Q: What are the starting sequences?

A: The target is the glycine cleavage system protein GcvH from Wielerella bovis: MMSQIPENLAYTAEHQWLRTETNGIATIGITDYAQETLGDIIFVELPKIGDFLSAQQHAATVESVKSASDVYCPVAGEVVAINTALLDAPELANSQAYDTGWFFQIRPSADADFAALLTAEQYAKEIDE

The binder is an antibody Fv: VH: EVKLLESGPGLVQPSQTLSLTCTVSGFSLTENDVSWVRQPPGKGLEWIAAIDYSGKTLYNSALKSRLSINRDTSKSQVFLKMNSLQTEDTAIYFCTRLLLVFQNAYWGPGTMVTVSS VL: DIQMTQSPPSLSASLGDKVTITCQASQDIVGFLAWYQQKPGKAPRQLIRYAKVLQLGTPSRFSGSGSGRDFSFSISNVASEDIASYYCLQLGNGFTFGAGTKLEIK

Folding the sequences together gives this model.
């Protein structure tokens, strides 16, 4: 089974992806591996706009028909947007994990540690045998 | 393997429009940004335009009024147009996948554009 | 657009020296700064990402530091193959290269 791992993203060992936008905002979601492991996602709780989050701080909750999982913030930052479409259509996290299934966006803080995140190659090793 | 390759006219006259094409392989334009960077002979690097994974465009503000960047994702091509060329626009033009956060940057070999009568 | 002020414009060093190049951003760019090396007649090569993380294949004698607006790049134990021009690039909001620093060996 081959999960998609886009090369333009950064990853955590806890199965979040992070994309930096050209305006310095970071977009965060769960990986294709995570959504496959969870199964059909039926419910998401998202952070509040204005929340200040530390690296590895709990930011969101995902519930599937099989289990629930925590979603952590990859780097320190302030939440500036949430994907309200996931509240109405949580299955976007399954079908569009790297696109319309994003969870939230942050403005990274000055002490955000992007060097601690995994490359696609490192993440592939993390989830592979 | 990521590859970017520029193509263009080589020699153009002042006041004409420059049209450049970047053909990419080894990555998808819908998942990656592409930039154009130029370097006049003996001078430094100057970023001029980008088109991001979603198709949003970004321009160097000093050049913006003369620039247009577009793409055809199905053909893996990015296009740059620069109108009202002047001799100062003589440069090597590179297309590149500049590092956004976590990828190695990758550069084409560049194409020389000479603006002369 | 964010302006990048790179210093010095040129350096002359002996083999084995340590040299330092600085870049200052007109706005806070967190750590979104890269360092590039360009040898004559070649496309630029990225040496450092995120202000301080070495790219694969960059020798450990290269280093970067800084965050926010003030950044430094150093080469310890300068070697003849380090003859090149060096550029910082901010990518925190749009893209801006520094003016460059030409390194020559005495």
């Amino acid at each position: 089974m081959m999960s998609q791992i886009p090369e333009n993203l950064a990853y955590t060992a806890e199965h979040q992806w992070l994309r930096t936008e050209t305006n310095g905002i970071a977009t965060i979601g769960i990986t294709d591996y995570a959504q496959e492991t969870l199964g059909d996602i039926i419910f998401v709780e998202l952070p509040k706009i204005g929340d200040f989050l530390s690296a590895q701080q709990h930011a969101a909750t995902v519930e599937s028909v099989k289990s629930a999982s925590d979603v952590y913030c990859p780097v320190a930052g302030e939440v500036v947007a949430i994907n309200t479409a996931l509240l109405d259509a949580p299955e976007l996290a399954n079908s569009q994990a790297y696109d319309t299934g994003w969870f939230f966006q942050i403005r990274p803080s000055a002490d955000a540690d992007f060097a601690a995140l995994l490359t696609a190659e490192q993440y592939a090793k993390e989830i592979d045998e | 393997e990521v590859k970017l390759l520029e193509s263009g006219p080589g020699l153009v006259q002042p006041s004409q429009t420059l049209s450049l094409t970047c053909t990419v392989s080894g990555f998808s334009l819908t998942e990656n940004d592409v930039s154009w960077v130029r370097q006049p002979p003996g001078k430094g690097l100057e970023w001029i335009a980008a088109i991001d994974y979603s198709g949003k465009t970004l321009y160097n503000s000093a050049l913006k009024s003369r620039l247009s960047i577009n793409r055809d994702t199905s053909k893996s091509q990015v296009f740059l147009k620069m109108n009202s060329l002047q001799t100062e626009d003589t440069a090597i033009y590179f297309c590149t996948r500049l590092l956004l956060v976590f990828q190695n940057a990758y550069w084409g070999p560049g194409t020389m554009v000479t603006v002369s009568s | 657009d964010i302006q990048m002020t790179q210093s010095p414009p040129s350096l002359s060093a002996s083999l084995g020296d340590k040299v330092t190049i600085t870049c200052q951003a007109s706005q806070d760019i967190v750590g979104f700064l890269a360092w590039y090396q360009q040898k004559p007649g070649k496309a630029p090569r990225q040496l450092i990402r995120y202000a301080k993380v070495l790219q694969l294949g960059t020798p450990s004698r290269f280093s970067g530091s800084g965050s926010g607006r003030d950044f430094s790049f150093s080469i310890s134990n300068v070697a003849s193959e380090d003859i090149a021009s060096y550029y910082c690039l901010q990518l925190g909001n749009g893209f801006t290269f520094g003016a460059g620093t030409k390194l020559e060996i005495k």

Q: Where does the antibody sit?

A: Over target E7 to A10, the strand and turn from R19 to G24, and a loop and short helix around F114. Antibody residues carry H: or L: for the heavy or light chain, numbered sequentially along each; target residues have no prefix. Every structure and binding effect here is computed, not measured.

Q: H:L58 in CDR-H2 only grazes T22. What does H:L58I do?

A: It is predicted to be neutral, so the baseline, the best design so far, stands. Isoleucine packs against T22, apparently to little benefit.

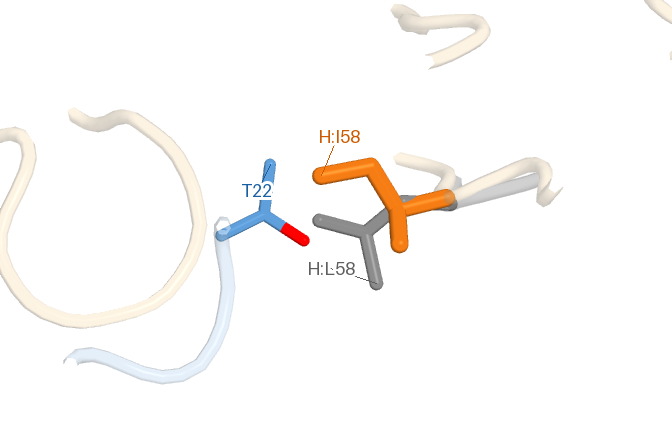
H:L58I beside T22, with the old side chain gray, the new one orange and target residues blue. Throughout, dashed lines are the polar contacts of just the one model drawn; only those that persist from model to model count as bonds in the text.

Q: What about H:N32H+H:V101T+H:Q103K+L:G94S? H:N32 brushes N8, H:V101 rests on T20, H:Q103 hydrogen-bonds to the E7 backbone, and the L:G94 backbone bonds to that of T22.

A: The calculation strongly disfavors this mutant. No reliable binding arrangement emerges, so no single edit can be blamed.

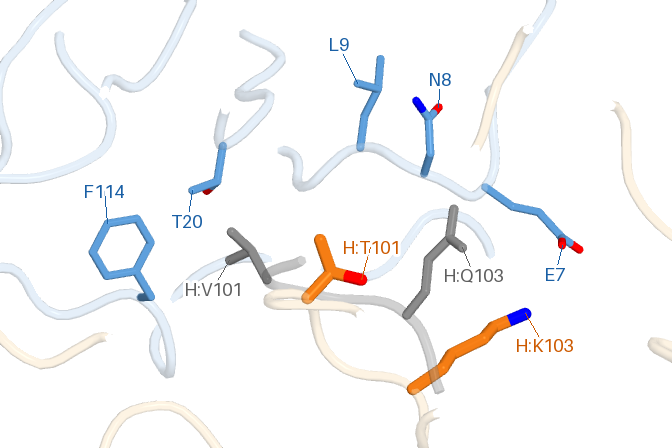
H:V101T and H:Q103K with E7, N8, L9, T20 and F114.

Q: And H:D33R+L:G92E+L:N93S? H:D33 and L:N93 skim T22, the latter also N23, while L:G92 makes a backbone hydrogen bond with G24.

A: Predicted binding is far weaker, and the antibody's placement is again uncertain. New charges may disturb the fit around this turn, but that is conjecture.

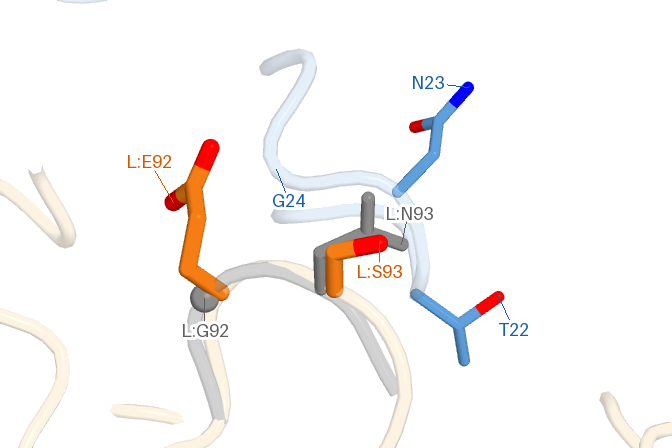
L:G92E and L:N93S near T22, N23 and G24, with the mutant overlaid on the baseline pose.

Q: H:F102 in CDR-H3 lies against A10 and L117. How does H:F102P fare?

A: It is predicted to be harmless, but is not kept. Proline touches T119, while L:Y50 gains A115 and L:N93 gains N23. The aromatic ring seems dispensable.

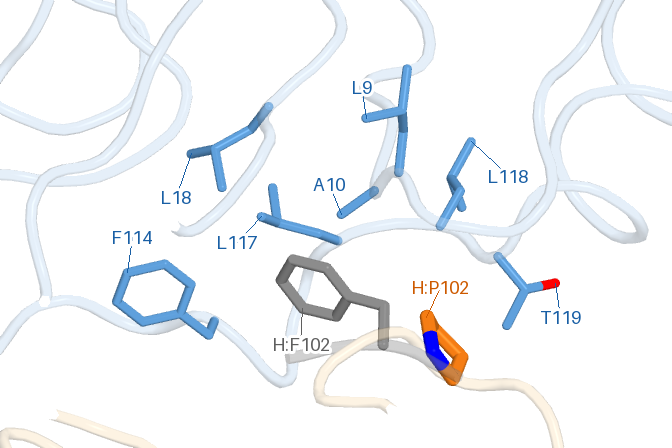
H:F102P among A10, F114, L117 and T119.

Q: Its neighbor H:Q103 packs on E7 and bonds to its backbone. What happens with H:Q103E?

A: The calculation favors it, and it becomes the baseline. The glutamate lies on T119 and hydrogen-bonds to Q122, despite the like charge of E121 nearby. H:V101 and H:F102 gain N8, and L:V30 trades A110 for F114. The benefit may come from this wider resettling.

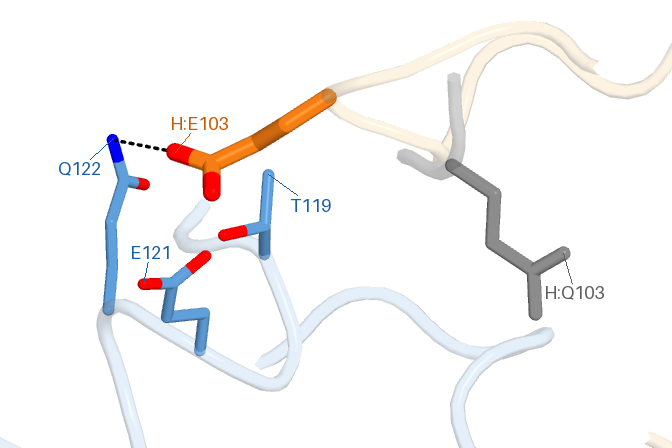
H:Q103E near T119, E121 and Q122, with the previous binder overlaid on the new pose.

Q: L:Y50 in CDR-L2 covers F114 and A115. What about L:Y50T?

A: This edit is expected to hurt. Threonine scarcely reaches either residue, H:V101 loses N8 and L9, and the bond to Q122 disappears. The tyrosine ring probably helps seat the antibody on this hydrophobic helix.

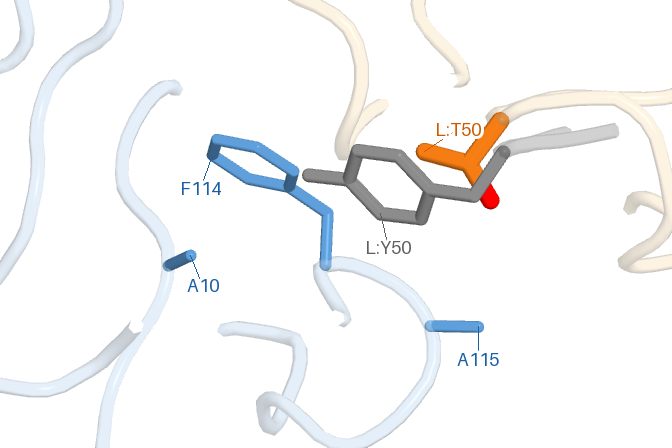
L:Y50T beside A10, F114 and A115.

Q: L:F32 in CDR-L1 contacts T20 and F114. What does L:F32L do?

A: Predicted binding is stronger, and the edit is carried forward. Leucine keeps F114 but releases T20, and H:E103 gains a hydrogen bond to T119. A smaller hydrophobic side chain may let the surfaces settle together more easily.

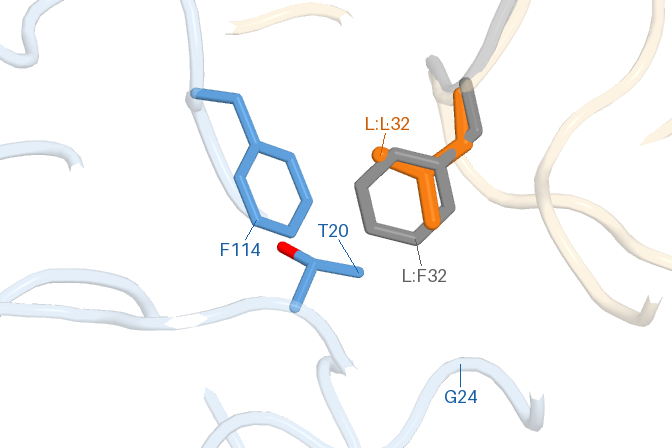
L:F32L with T20, G24 and F114.

Q: H:V101 now sits against N8 and L9. And H:V101F?

A: It is predicted to be deleterious. Phenylalanine retains N8 but loses L9, suggesting that the ring fits this spot less well than compact valine.

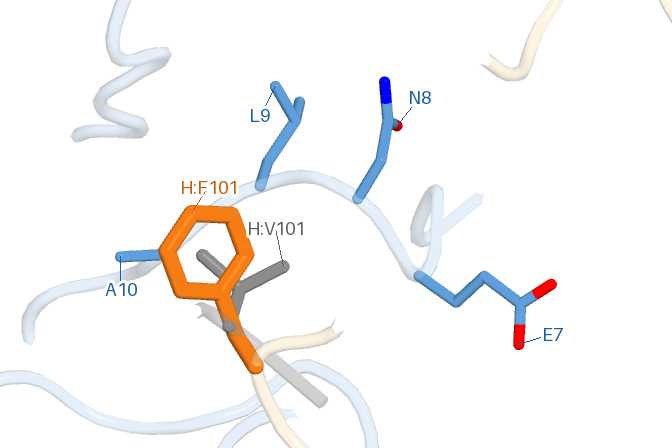
H:V101F against E7, N8, L9 and A10.

Q: H:F102 now leans on E7 and N8. What comes of H:F102E?

A: Predicted binding is about unchanged, and the baseline stays. Glutamate makes no lasting target contact, while H:L100 and L:L32 pick up T20. As with proline, neighboring contacts may compensate for the missing ring.

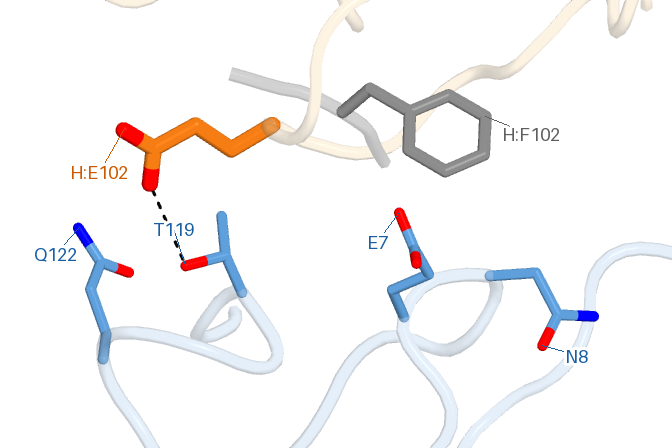
H:F102E with E7, N8, T119 and Q122.

Q: H:Y53 in CDR-H2 packs on R19 and hydrogen-bonds to both R19 and E21. How does H:Y53D fare?

A: The calculation disfavors it. Aspartate bonds to N8 instead, H:E31 ends up near the like-charged E7, and H:E103 loses its bond to T119. Tyrosine likely suits this site because it offers both a packing surface and a hydroxyl that can donate and accept hydrogen bonds.

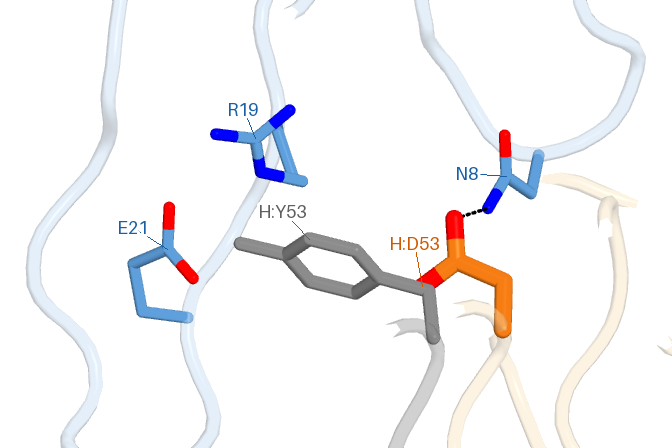
H:Y53D near N8, R19 and E21.

Q: What about H:Y53W+H:L58Y+H:V101T+L:G92E? The old residues bond to R19 and E21, graze T22, pack on N8 and L9, and bond to the G24 backbone, respectively.

A: This mutant is predicted to be very harmful. Tryptophan still packs on R19 but lacks the hydrogen bonds. H:Y58 contacts T22, H:T101 bonds to the E7 backbone and touches L9 and A10, and L:E92 preserves the G24 bond. Losing the hydroxyl of H:Y53 is a plausible cause, though not isolated.

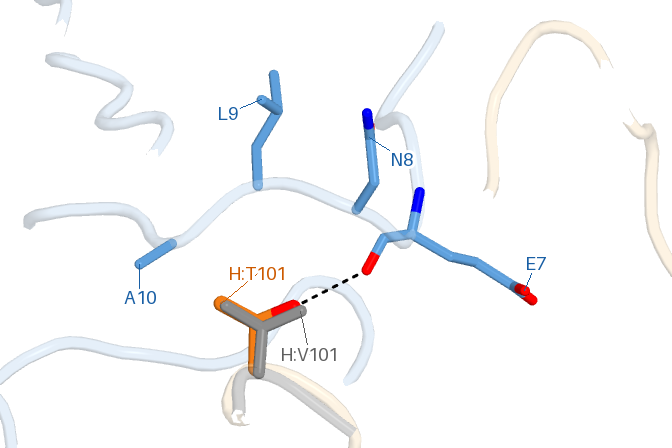
H:V101T beside E7, N8, L9 and A10.

Q: And H:F102V+L:G31M+L:N93D? H:F102 touches E7 and N8, L:G31 in CDR-L1 has no stable contact, and L:N93 rests on N23.

A: The combination is predicted to be beneficial and becomes the baseline. Methionine spreads over D113, F114 and A115, valine keeps E7, aspartate only skims T22 and N23, and H:L58 settles onto T22. Methionine's added packing could explain the gain, but the edits share the credit.

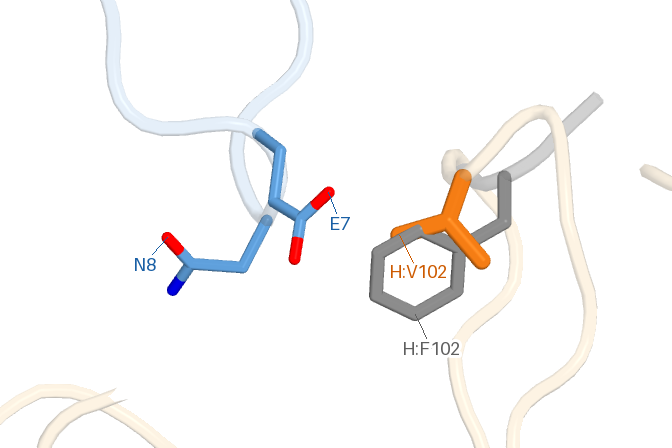
H:F102V next to E7 and N8.

Q: H:L58 packs on T22, framework residue L:R49 brushes T119 and Q122, and L:D93 brushes T22 and N23. What does H:L58I+L:R49K+L:D93I do?

A: Predicted binding is much weaker. H:I58 keeps T22, the other two remain marginal, and L:V30 gains A112. These small contact changes do not explain the drop. H:L58I alone was predicted to be neutral earlier, which tentatively points to the light-chain edits.

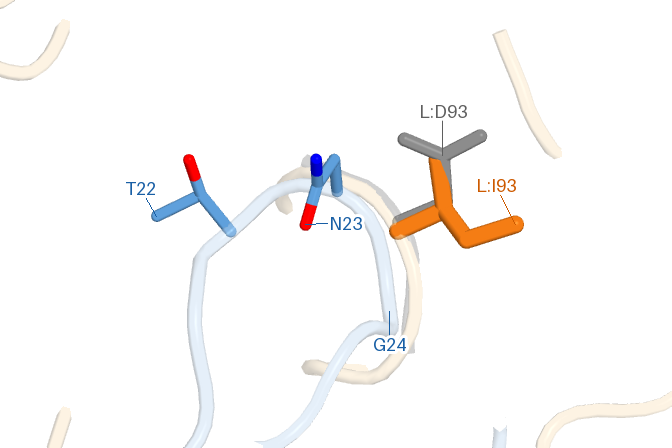
L:D93I near T22, N23 and G24.

Q: What about H:V102F+H:E103Q+L:M31L+L:L32F? H:V102 touches E7, H:E103 bonds to T119, L:M31 spans D113 to A115, and L:L32 contacts F114.

A: It is expected to hurt badly. Both phenylalanines touch more of the target, but H:Q103 lacks the T119 bond, L:L31 reaches only F114, and L:V30 loses F114. The mutant reverses two individually favored edits, which probably contributes. More contact need not mean a better fit.

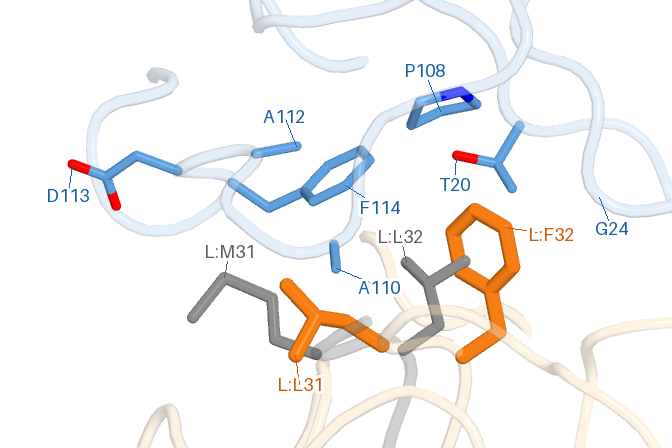
L:L32F and L:M31L with T20, G24, P108, D113 and F114.

Q: And H:L99S+H:A105T+L:Q55L+L:G94R? H:L99 packs on N8, H:A105 and L:Q55 make no persistent target contact, and L:G94 in CDR-L3 bonds to T22 backbone to backbone.

A: The calculation favors this mutant, making it the baseline. Arginine preserves the T22 bond, the other new residues have no regular target contact, and H:Y106 gains a hydrogen bond to E7. The effect may be indirect, through the shape of CDR-H3, and cannot be assigned to one edit.

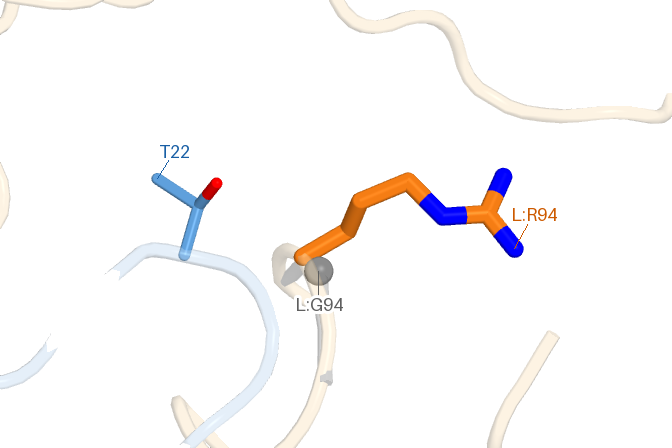
L:G94R beside T22.

Q: H:E103 now only skims T119 and E121, L:V30 packs on F114, and L:R49 grazes T119. How does H:E103D+L:V30G+L:R49Y fare?

A: It is predicted to be strongly deleterious, with no dependable docking arrangement. Glycine removes a side chain from F114, which might matter, but the cause is unresolved.

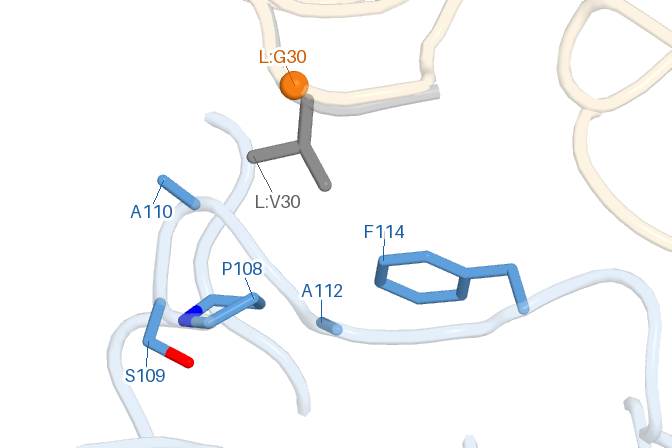
L:V30G near A110, A112 and F114, with the mutant overlaid on the baseline pose.

Q: What about H:L58S+L:D28E+L:Y50S+L:R94S? H:L58 rests on T22, L:D28 brushes A110, L:Y50 contacts F114, and L:R94 holds the T22 backbone bond.

A: Predicted binding is far weaker. L:E28 packs on A110 and L:S50 touches F114 and A115, but H:S58 and L:S94 hardly reach T22. H:V101 shifts from N8, L9 and A10 to T20 and F114, and H:D52 nears the like-charged E21. The smaller side chains may let the interface slip.

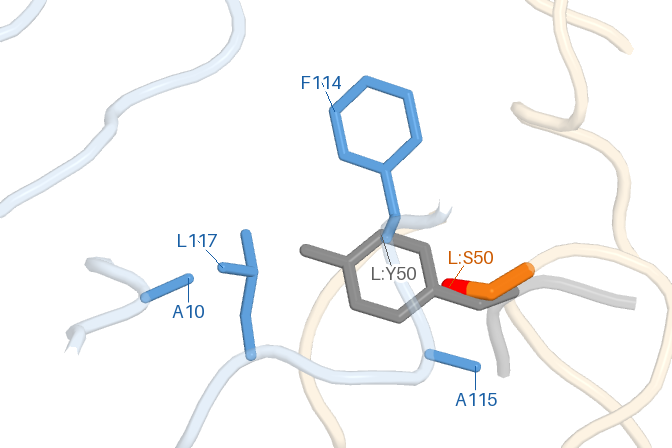
L:Y50S with A10, F114, A115 and L117.

Q: Which design is best overall?

A: The one carrying H:L99S+H:F102V+H:Q103E+H:A105T+L:G31M+L:F32L+L:Q55L+L:N93D+L:G94R. Its interface is confidently modelled, and its predicted binding is far stronger than the starting antibody's.

Its sequence is: VH: EVKLLESGPGLVQPSQTLSLTCTVSGFSLTENDVSWVRQPPGKGLEWIAAIDYSGKTLYNSALKSRLSINRDTSKSQVFLKMNSLQTEDTAIYFCTRLSLVVENTYWGPGTMVTVSS VL: DIQMTQSPPSLSASLGDKVTITCQASQDIVMLLAWYQQKPGKAPRQLIRYAKVLLLGTPSRFSGSGSGRDFSFSISNVASEDIASYYCLQLGDRFTFGAGTKLEIK

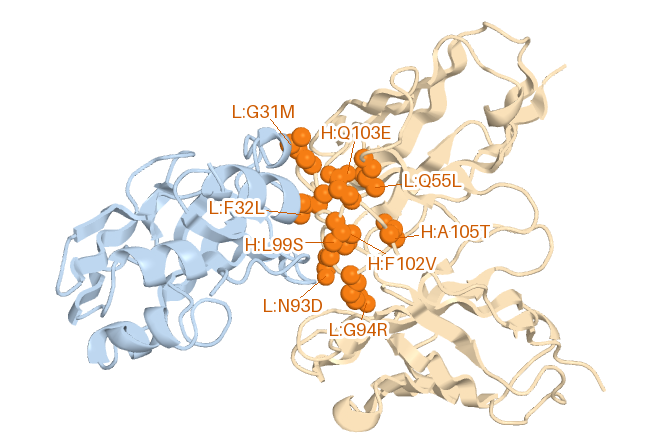
The final complex, with the target pale blue, the binder pale orange and side chains that differ from the start as orange spheres.

Q: What does this target want from a binder?

A: The predictions favor hydrophobic cover around F114: valine at L:30, methionine at L:31, leucine rather than phenylalanine at L:32, and tyrosine at L:50. They favor tyrosine at H:53 for R19 and E21, and compact valine at H:101 against N8, L9 and A10. In the best model, E7 takes a salt bridge from H:R97 and a hydrogen bond from H:Y106, while the backbones of L:92 and L:94 hold G24 and T22. Glutamate is preferred to glutamine at H:103, although its final contacts are faint, and H:102 tolerates varied side chains.

The predictions argue against shrinking L:Y50, putting a bulky ring at H:101, or giving up the hydrogen bonds of H:Y53. Preferences drawn from combined edits, including those at L:30 and L:31, remain less certain.